A binder for this site on CysO, a sulfur carrier protein from Chloroflexota, has to cover exposed hydrophobic side chains while accommodating the backbone groups and charged residues around them. Burying nonpolar surface is generally favorable, but a polar group that loses its water needs a new partner. Here a 94-residue minibinder meets that surface mainly through its second and third helices.

Target sequence: MAKVRLAPVLRSFAGGSKIVNAQGDTLGALLTNLYQSYPSLKEQIQPEQELSRFVNVYVDDQDVRYLQGLETPVSESATVTLLPAMAGGR

Starting binder sequence: GPLPLPPVPESVLKALSPEEREEVLIAAELFKQLAEALKKEKNPKDRKSAINLMANAIGMVRDIAEEAELSEDDKRTLKAIADIAEIILEEVKQ

Folding the sequences together gives this model.
């Protein structure tokens, strides 16, 4: 399972957890799995089919907007980081 | 803008732990950027997402004000900033 790190502003949607586990071969599949455990995260991260413009997602410190987006491969050793979208990539 | 969020005084930031300081600064900056984005965001789901993130940023500052090892004056200052942020949030939700 990959690790999902949550920025502080997102932790209340995951019961206060800083890091949670999720499964999926792609970011999209992994996020769908995450939402099964934490439905409130879906409204913040992916309210429609695409990622929210107010959330950035990194796979192993690479912004998925410069990869394959929701189709970005995620290995079992990967770390996925969920951040608010801010100037300067925070 | 006409309803600016006051900056956290440097003395309060220095009294916070490094982690608390970083979280306060990120929460304040996130709040300001989302407030500006809401002025032109029309999609209801994106507006709701931004509003929820702004509310959580306020909550983070309130939690830090309550839990940090700060003087009572410094705690009151953070709580006052959070109170002003709530007024701003209610106004941008209009």
């Amino acid at each position: 399972m990959a690790k999902v790190r949550l920025a502080p502003v997102l932790r209340s949607f995951a019961g206060g957890s800083k890091i949670v586990n999720a499964q999926g071969d792609t970011l999209g599949a992994l996020l769908t799995n995450l939402y099964q455990s934490y439905p409130s995260l879906k409204e913040q991260i992916q309210p429609e089919q695409e990622l929210s413009r107010f959330v950035n997602v990194y796979v192993d410190d690479q912004d998925v907007r410069y990869l394959q987006g929701l189709e970005t491969p995620v290995s079992e050793s990967a770390t996925v980081t969920l951040l608010p979208a801010m100037a300067g990539g925070r | 803008g006409p309803l600016p969020l006051p900056p956290v005084p440097e003395s309060v930031l220095k009294a916070l732990s490094p982690e608390e300081r970083e979280e306060v600064l990120i929460a304040a900056e996130l709040f300001k950027q989302l407030a500006e984005a809401l002025k032109k965001e029309k999609n209801p789901k994106d507006r709701k997402s931004a509003i929820n993130l702004m509310a959580n940023a306020i909550g983070m500052v309130r939690d830090i004000a309550e839990e940090a090892e700060l003087s009572e004056d410094d705690k009151r200052t953070l709580k006052a900033i959070a109170d002003i942020a709530e007024i701003i949030l209610e106004e941008v939700k209009q």

All structures and binding effects described here come from computation, not experiment. Each variant makes one replacement in the baseline, the best binder up to that point.

## Variant 1: p.Ala50Thr

Predicted affinity falls with p.Ala50Thr. In the starting design, Ala50 on binder helix 3 rests against target Phe54. The variant yields no reliable bound structure, so its contacts are unknown, but a larger, branched, partly polar side chain may fit poorly beside that ring.

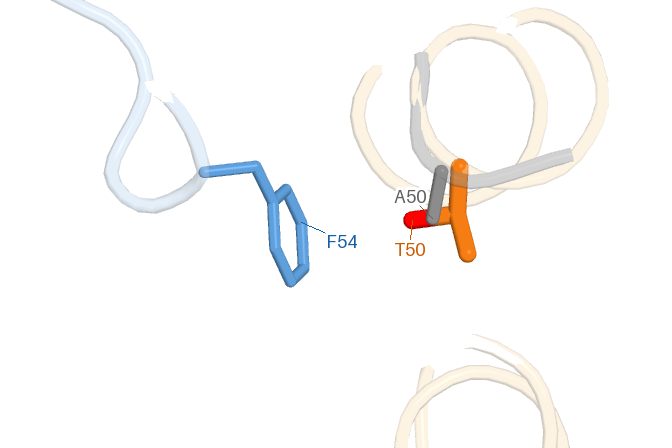
Binder p.Ala50Thr beside target Phe54, with the old side chain in gray, the new one in orange and the target in blue. Throughout, dashed lines are the polar contacts of just the one model drawn; only those that persist from model to model count as bonds in the text.

## Variant 2: p.Leu30Gln

The replacement p.Leu30Gln is predicted to destabilize the complex. Leu30, on binder helix 2, lies against the nonpolar target residues Val9, Pro84 and Met86. The glutamine variant cannot be placed with confidence; burying an amide in that patch is plausibly costly.

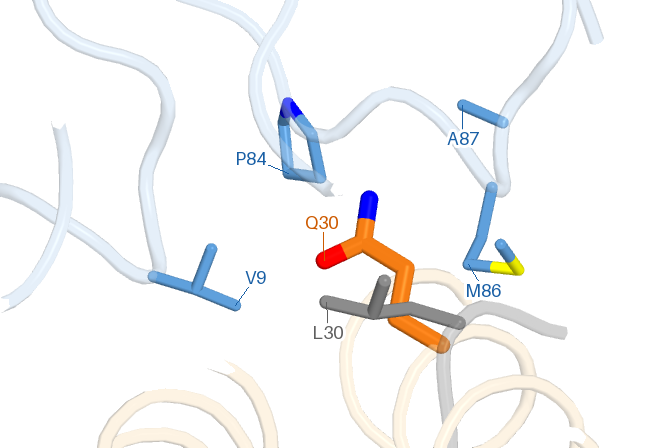
Binder p.Leu30Gln with target Val9, Pro84, Met86 and Ala87.

## Variant 3: p.Asn56Thr

With p.Asn56Thr, predicted affinity drops. Asn56 on binder helix 3 hydrogen-bonds to the target's Val9 backbone and Ser12, and touches Val9 and Phe13. No dependable binding mode emerges for threonine, whose branching next to the backbone may suit this helical position poorly.

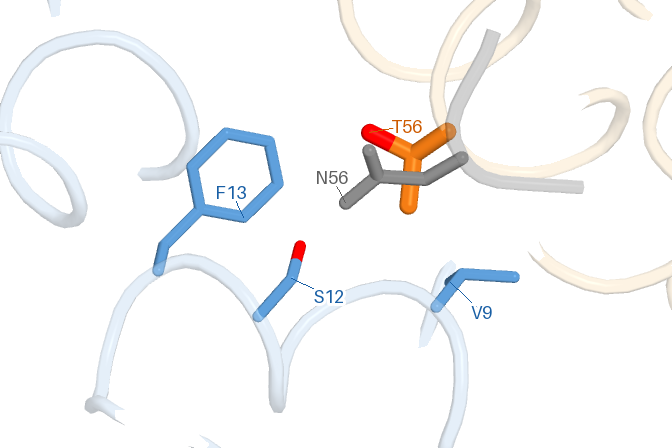
Binder p.Asn56Thr with target Val9, Ser12 and Phe13.

## Variant 4: p.Ser49Tyr

Introducing p.Ser49Tyr lowers predicted affinity. Ser49 on binder helix 3 forms a hydrogen bond with the backbone of target Gln44. The variant's placement is uncertain, but a gap that serine can span probably leaves little room for an aromatic ring.

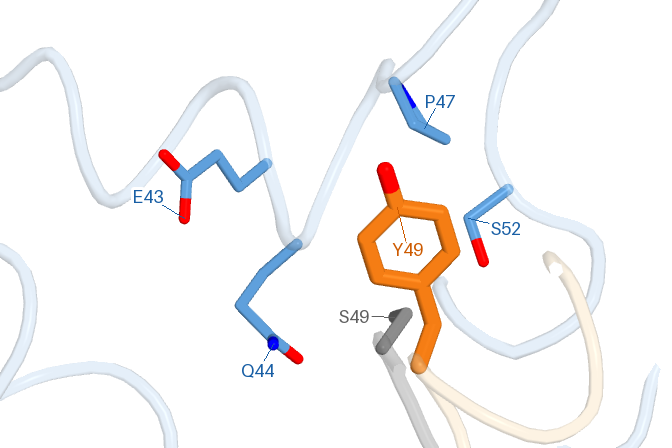
Binder p.Ser49Tyr with target Glu43, Gln44, Pro47 and Ser52.

## Variant 5: p.Leu30Ala

The replacement p.Leu30Ala is expected to destabilize the complex, so the starting design remains the baseline. There is no trustworthy bound model, but a methyl group presumably cannot fill the space leucine occupies against target Val9, Pro84 and Met86.

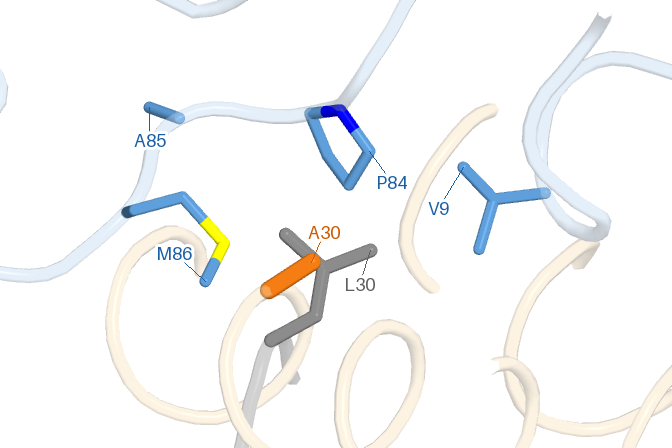
Binder p.Leu30Ala with target Val9, Pro84, Ala85 and Met86.

## Variant 6: p.Asn56Ser

Predicted affinity rises sharply with p.Asn56Ser, which enters the baseline. Serine keeps the hydrogen bonds to the target's Val9 backbone and Ser12, along with the Phe13 contact. Its packing against Val9 lapses in this model, as does a salt bridge from binder Asp46 to target Arg53. The contacts alone do not explain so large a gain. Serine may make the same bonds with less strain than the longer asparagine or the branched threonine.

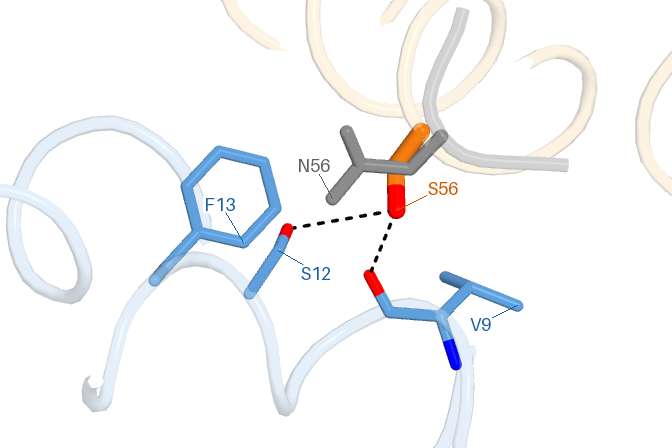
Binder p.Asn56Ser with target Val9, Ser12 and Phe13.

## Variant 7: p.Leu30Tyr

The replacement p.Leu30Tyr is predicted to stabilize the complex and is carried forward. Tyrosine preserves leucine's contacts with target Val9, Pro84 and Met86 and adds a hydrogen bond to the backbone of target Phe54. Binder Leu53 also gains contact with target Phe13 and Gln44. The likely advantage is a ring that covers the nonpolar patch while its hydroxyl reaches a polar partner.

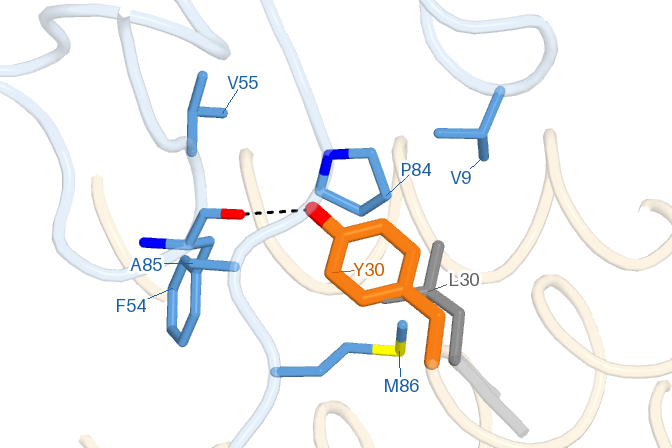
Binder p.Leu30Tyr with target Val9, Phe54, Pro84 and Met86.

## Variant 8: p.Ile26Trp

With p.Ile26Trp, predicted affinity falls steeply. Ile26 on binder helix 2 only grazes target Pro84 and Met86, whereas tryptophan presses against Val9 and Pro84. Binder Asn52 and Ser56 gain contacts, but binder Glu23 leaves target Pro8, and binder Leu53 leaves target Phe13 and Gln44. The bulky indole may make room for itself by shifting the rest of the interface.

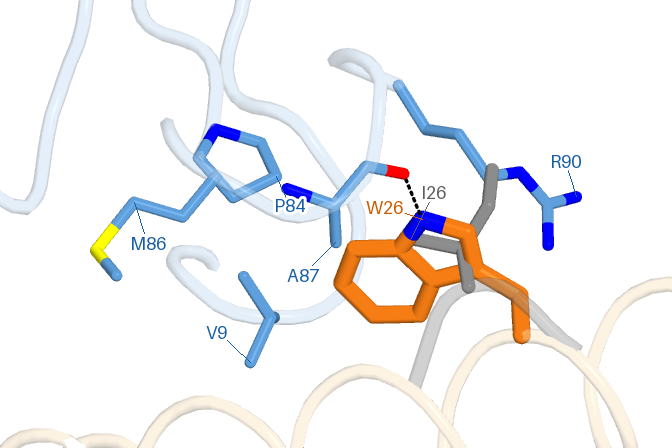
Binder p.Ile26Trp with target Val9, Pro84, Met86, Ala87 and Arg90.

## Variant 9: p.Gln33Glu

Predicted affinity is essentially unchanged by p.Gln33Glu, and the baseline keeps glutamine. At this helix 2 position, either residue touches target Met86 and Ala87 and hydrogen-bonds to the Ala87 backbone. Their shared shape seems to matter more than their difference in charge.

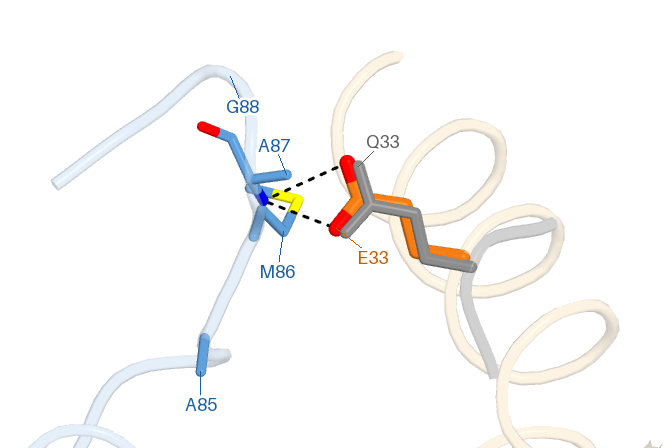
Binder p.Gln33Glu with target Ala85, Met86, Ala87 and Gly88.

## Variant 10: p.Tyr30Trp

The replacement p.Tyr30Trp is predicted to destabilize the complex strongly. Tryptophan retains the contacts with target Val9, Pro84 and Met86 and the bond to the Phe54 backbone, and adds another to the Ala85 backbone. These contacts do not account for the loss, though the larger ring could be a strained fit.

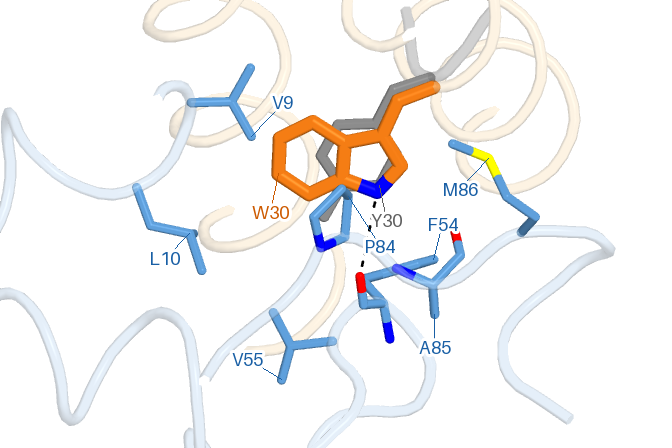
Binder p.Tyr30Trp with target Val9, Phe54, Pro84, Ala85 and Met86.

## Variant 11: p.Asn43Met

Making p.Asn43Met brings a large fall in predicted affinity. Asn43, in a binder loop, hydrogen-bonds to target Glu48, while methionine finds no lasting partner. Binder Asp46 picks up target Arg53 and Phe54, but binder Lys45 and Leu53 lose target Pro47 and Phe13, respectively. The short polar side chain may help position the loop and the helix that follows.

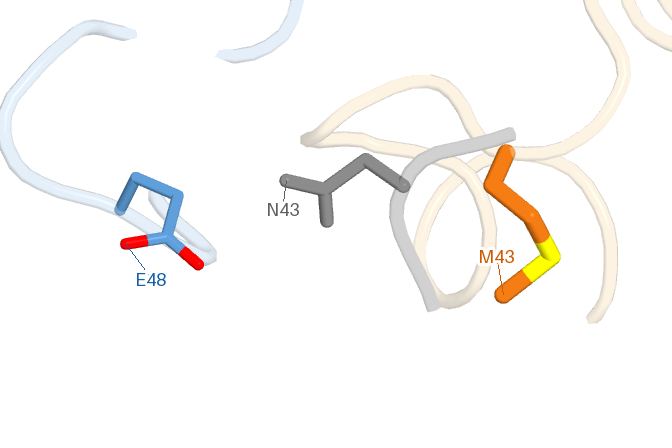
Binder p.Asn43Met with target Glu48.

## Variant 12: p.Tyr30Ile

Predicted affinity drops far below the baseline with p.Tyr30Ile. Isoleucine still meets target Val9, Pro84 and Met86, but its side chain cannot hydrogen-bond to the Phe54 backbone. Other contacts rearrange, and the bond from binder Asn43 to target Glu48 is among those lost. Nonpolar contact alone appears unable to match tyrosine.

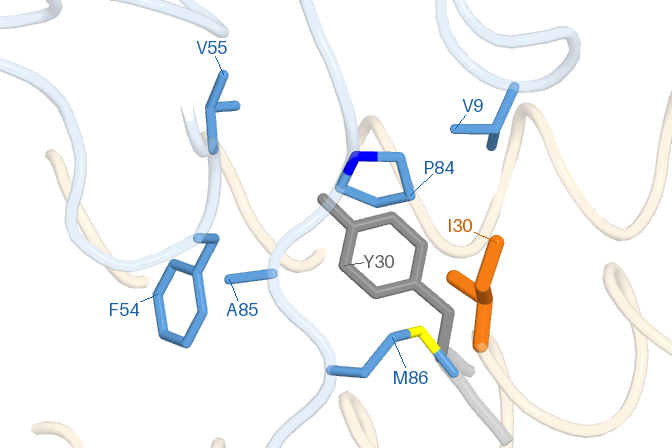
Binder p.Tyr30Ile with target Val9, Phe54, Pro84 and Met86.

## Variant 13: p.Lys45Glu

The charge reversal p.Lys45Glu is predicted to destabilize the complex. Lys45 on binder helix 3 lies against target Pro47, which glutamate scarcely reaches, and binder Leu53 also parts from target Gln44. Reduced packing may combine with an unfavorable negative charge near target Glu48.

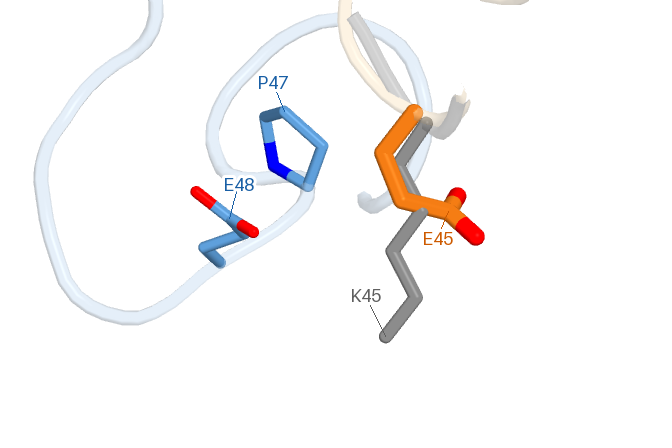
Binder p.Lys45Glu with target Pro47 and Glu48.

## Variant 14: p.Lys45Asp

With p.Lys45Asp, predicted affinity falls. Aspartate keeps the contact with target Pro47 and also touches target Glu48, bringing like charges together. Since both acidic replacements fare worse than lysine, repulsion from this part of the target is a reasonable inference.

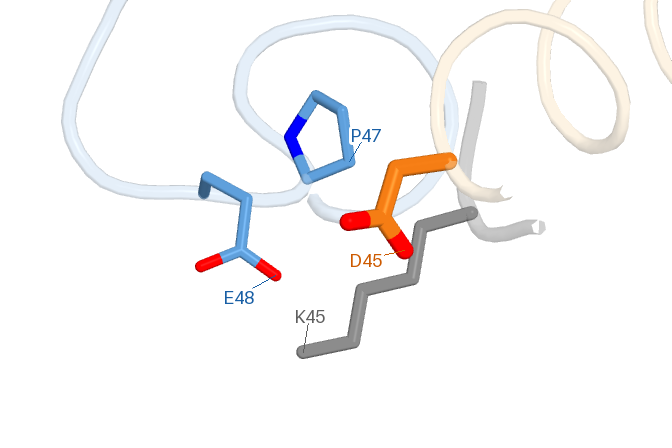
Binder p.Lys45Asp with target Pro47 and Glu48.

## Variant 15: p.Tyr30Met

The replacement p.Tyr30Met is expected to destabilize the complex substantially. Methionine touches target Val9 and Pro84 but gives up Met86 and the bond to the Phe54 backbone. Binder Leu53 also loses target Phe13 and Gln44. A flexible chain seems a poor substitute for tyrosine's rigid ring and hydroxyl.

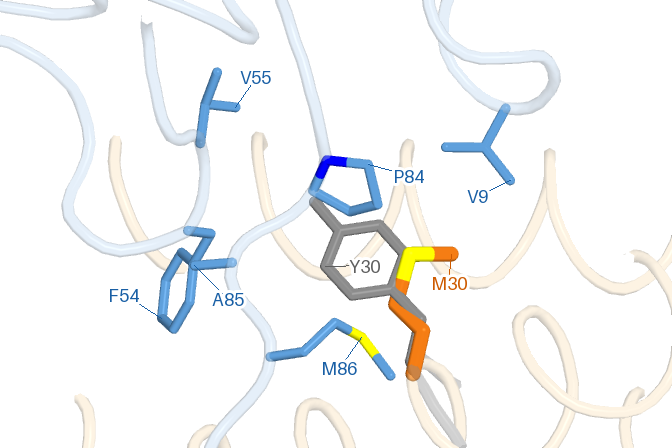
Binder p.Tyr30Met with target Val9, Phe54, Pro84 and Met86.

## Variant 16: p.Asp46Ile

Predicted affinity rises with p.Asp46Ile, and the replacement is kept. In the baseline, Asp46 on binder helix 3 only brushes target Pro47 and Phe54. Isoleucine settles against target Glu48 and Phe54, although binder Asn43 loses its hydrogen bond to Glu48. Better cover for the aromatic ring, and perhaps the removal of a negative charge near Glu48, apparently outweighs that loss.

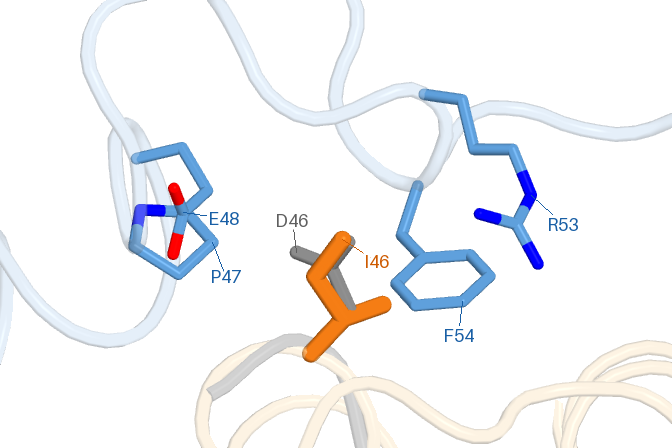
Binder p.Asp46Ile with target Pro47, Glu48, Arg53 and Phe54.

## What the predictions favor

The best design combines p.Asn56Ser, p.Leu30Tyr and p.Asp46Ile. Its predicted affinity is far above that of the start, and its interface is modelled with confidence.

Final binder sequence: GPLPLPPVPESVLKALSPEEREEVLIAAEYFKQLAEALKKEKNPKIRKSAINLMASAIGMVRDIAEEAELSEDDKRTLKAIADIAEIILEEVKQ

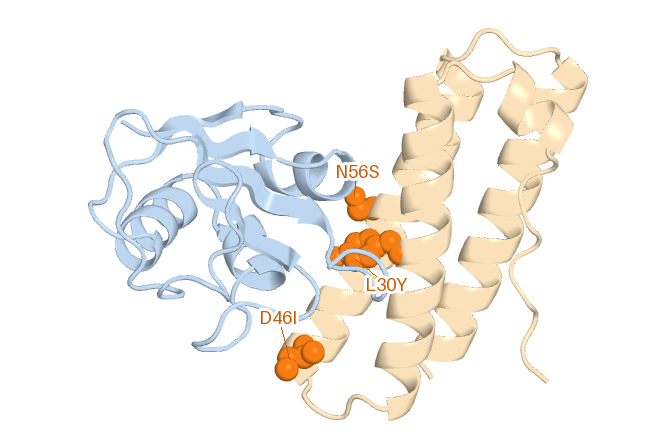
The whole final complex, with the target in pale blue, the binder in pale orange and the side chains that differ from the start as orange spheres.

The predictions favor closely fitted nonpolar packing combined with hydrogen bonds to the target's backbone. At binder position 30, tyrosine is the best residue tried, covering target Val9, Pro84 and Met86 while bonding to the Phe54 backbone. Position 56 prefers small, unbranched serine beside target Val9 and Ser12. Position 46 benefits from hydrophobic isoleucine, which joins binder Leu34, Ala37, Ala50 and Leu53 around target Phe54.

Among the binder's polar residues, asparagine is preferred to methionine at 43 and lysine to either acid at 45, while 33 accepts glutamine or glutamate. Binder Glu41 and Lys48 form modelled salt bridges with target Arg53 and Glu43, respectively, though no variant tests them.

The predictions argue against tryptophan at binder positions 26 and 30, against smaller or more flexible substitutes for Tyr30, against added bulk at 49 and 50, and against threonine at 56. An extra local contact is not enough by itself: this target appears to want side chains that fit while leaving the rest of both helices well seated.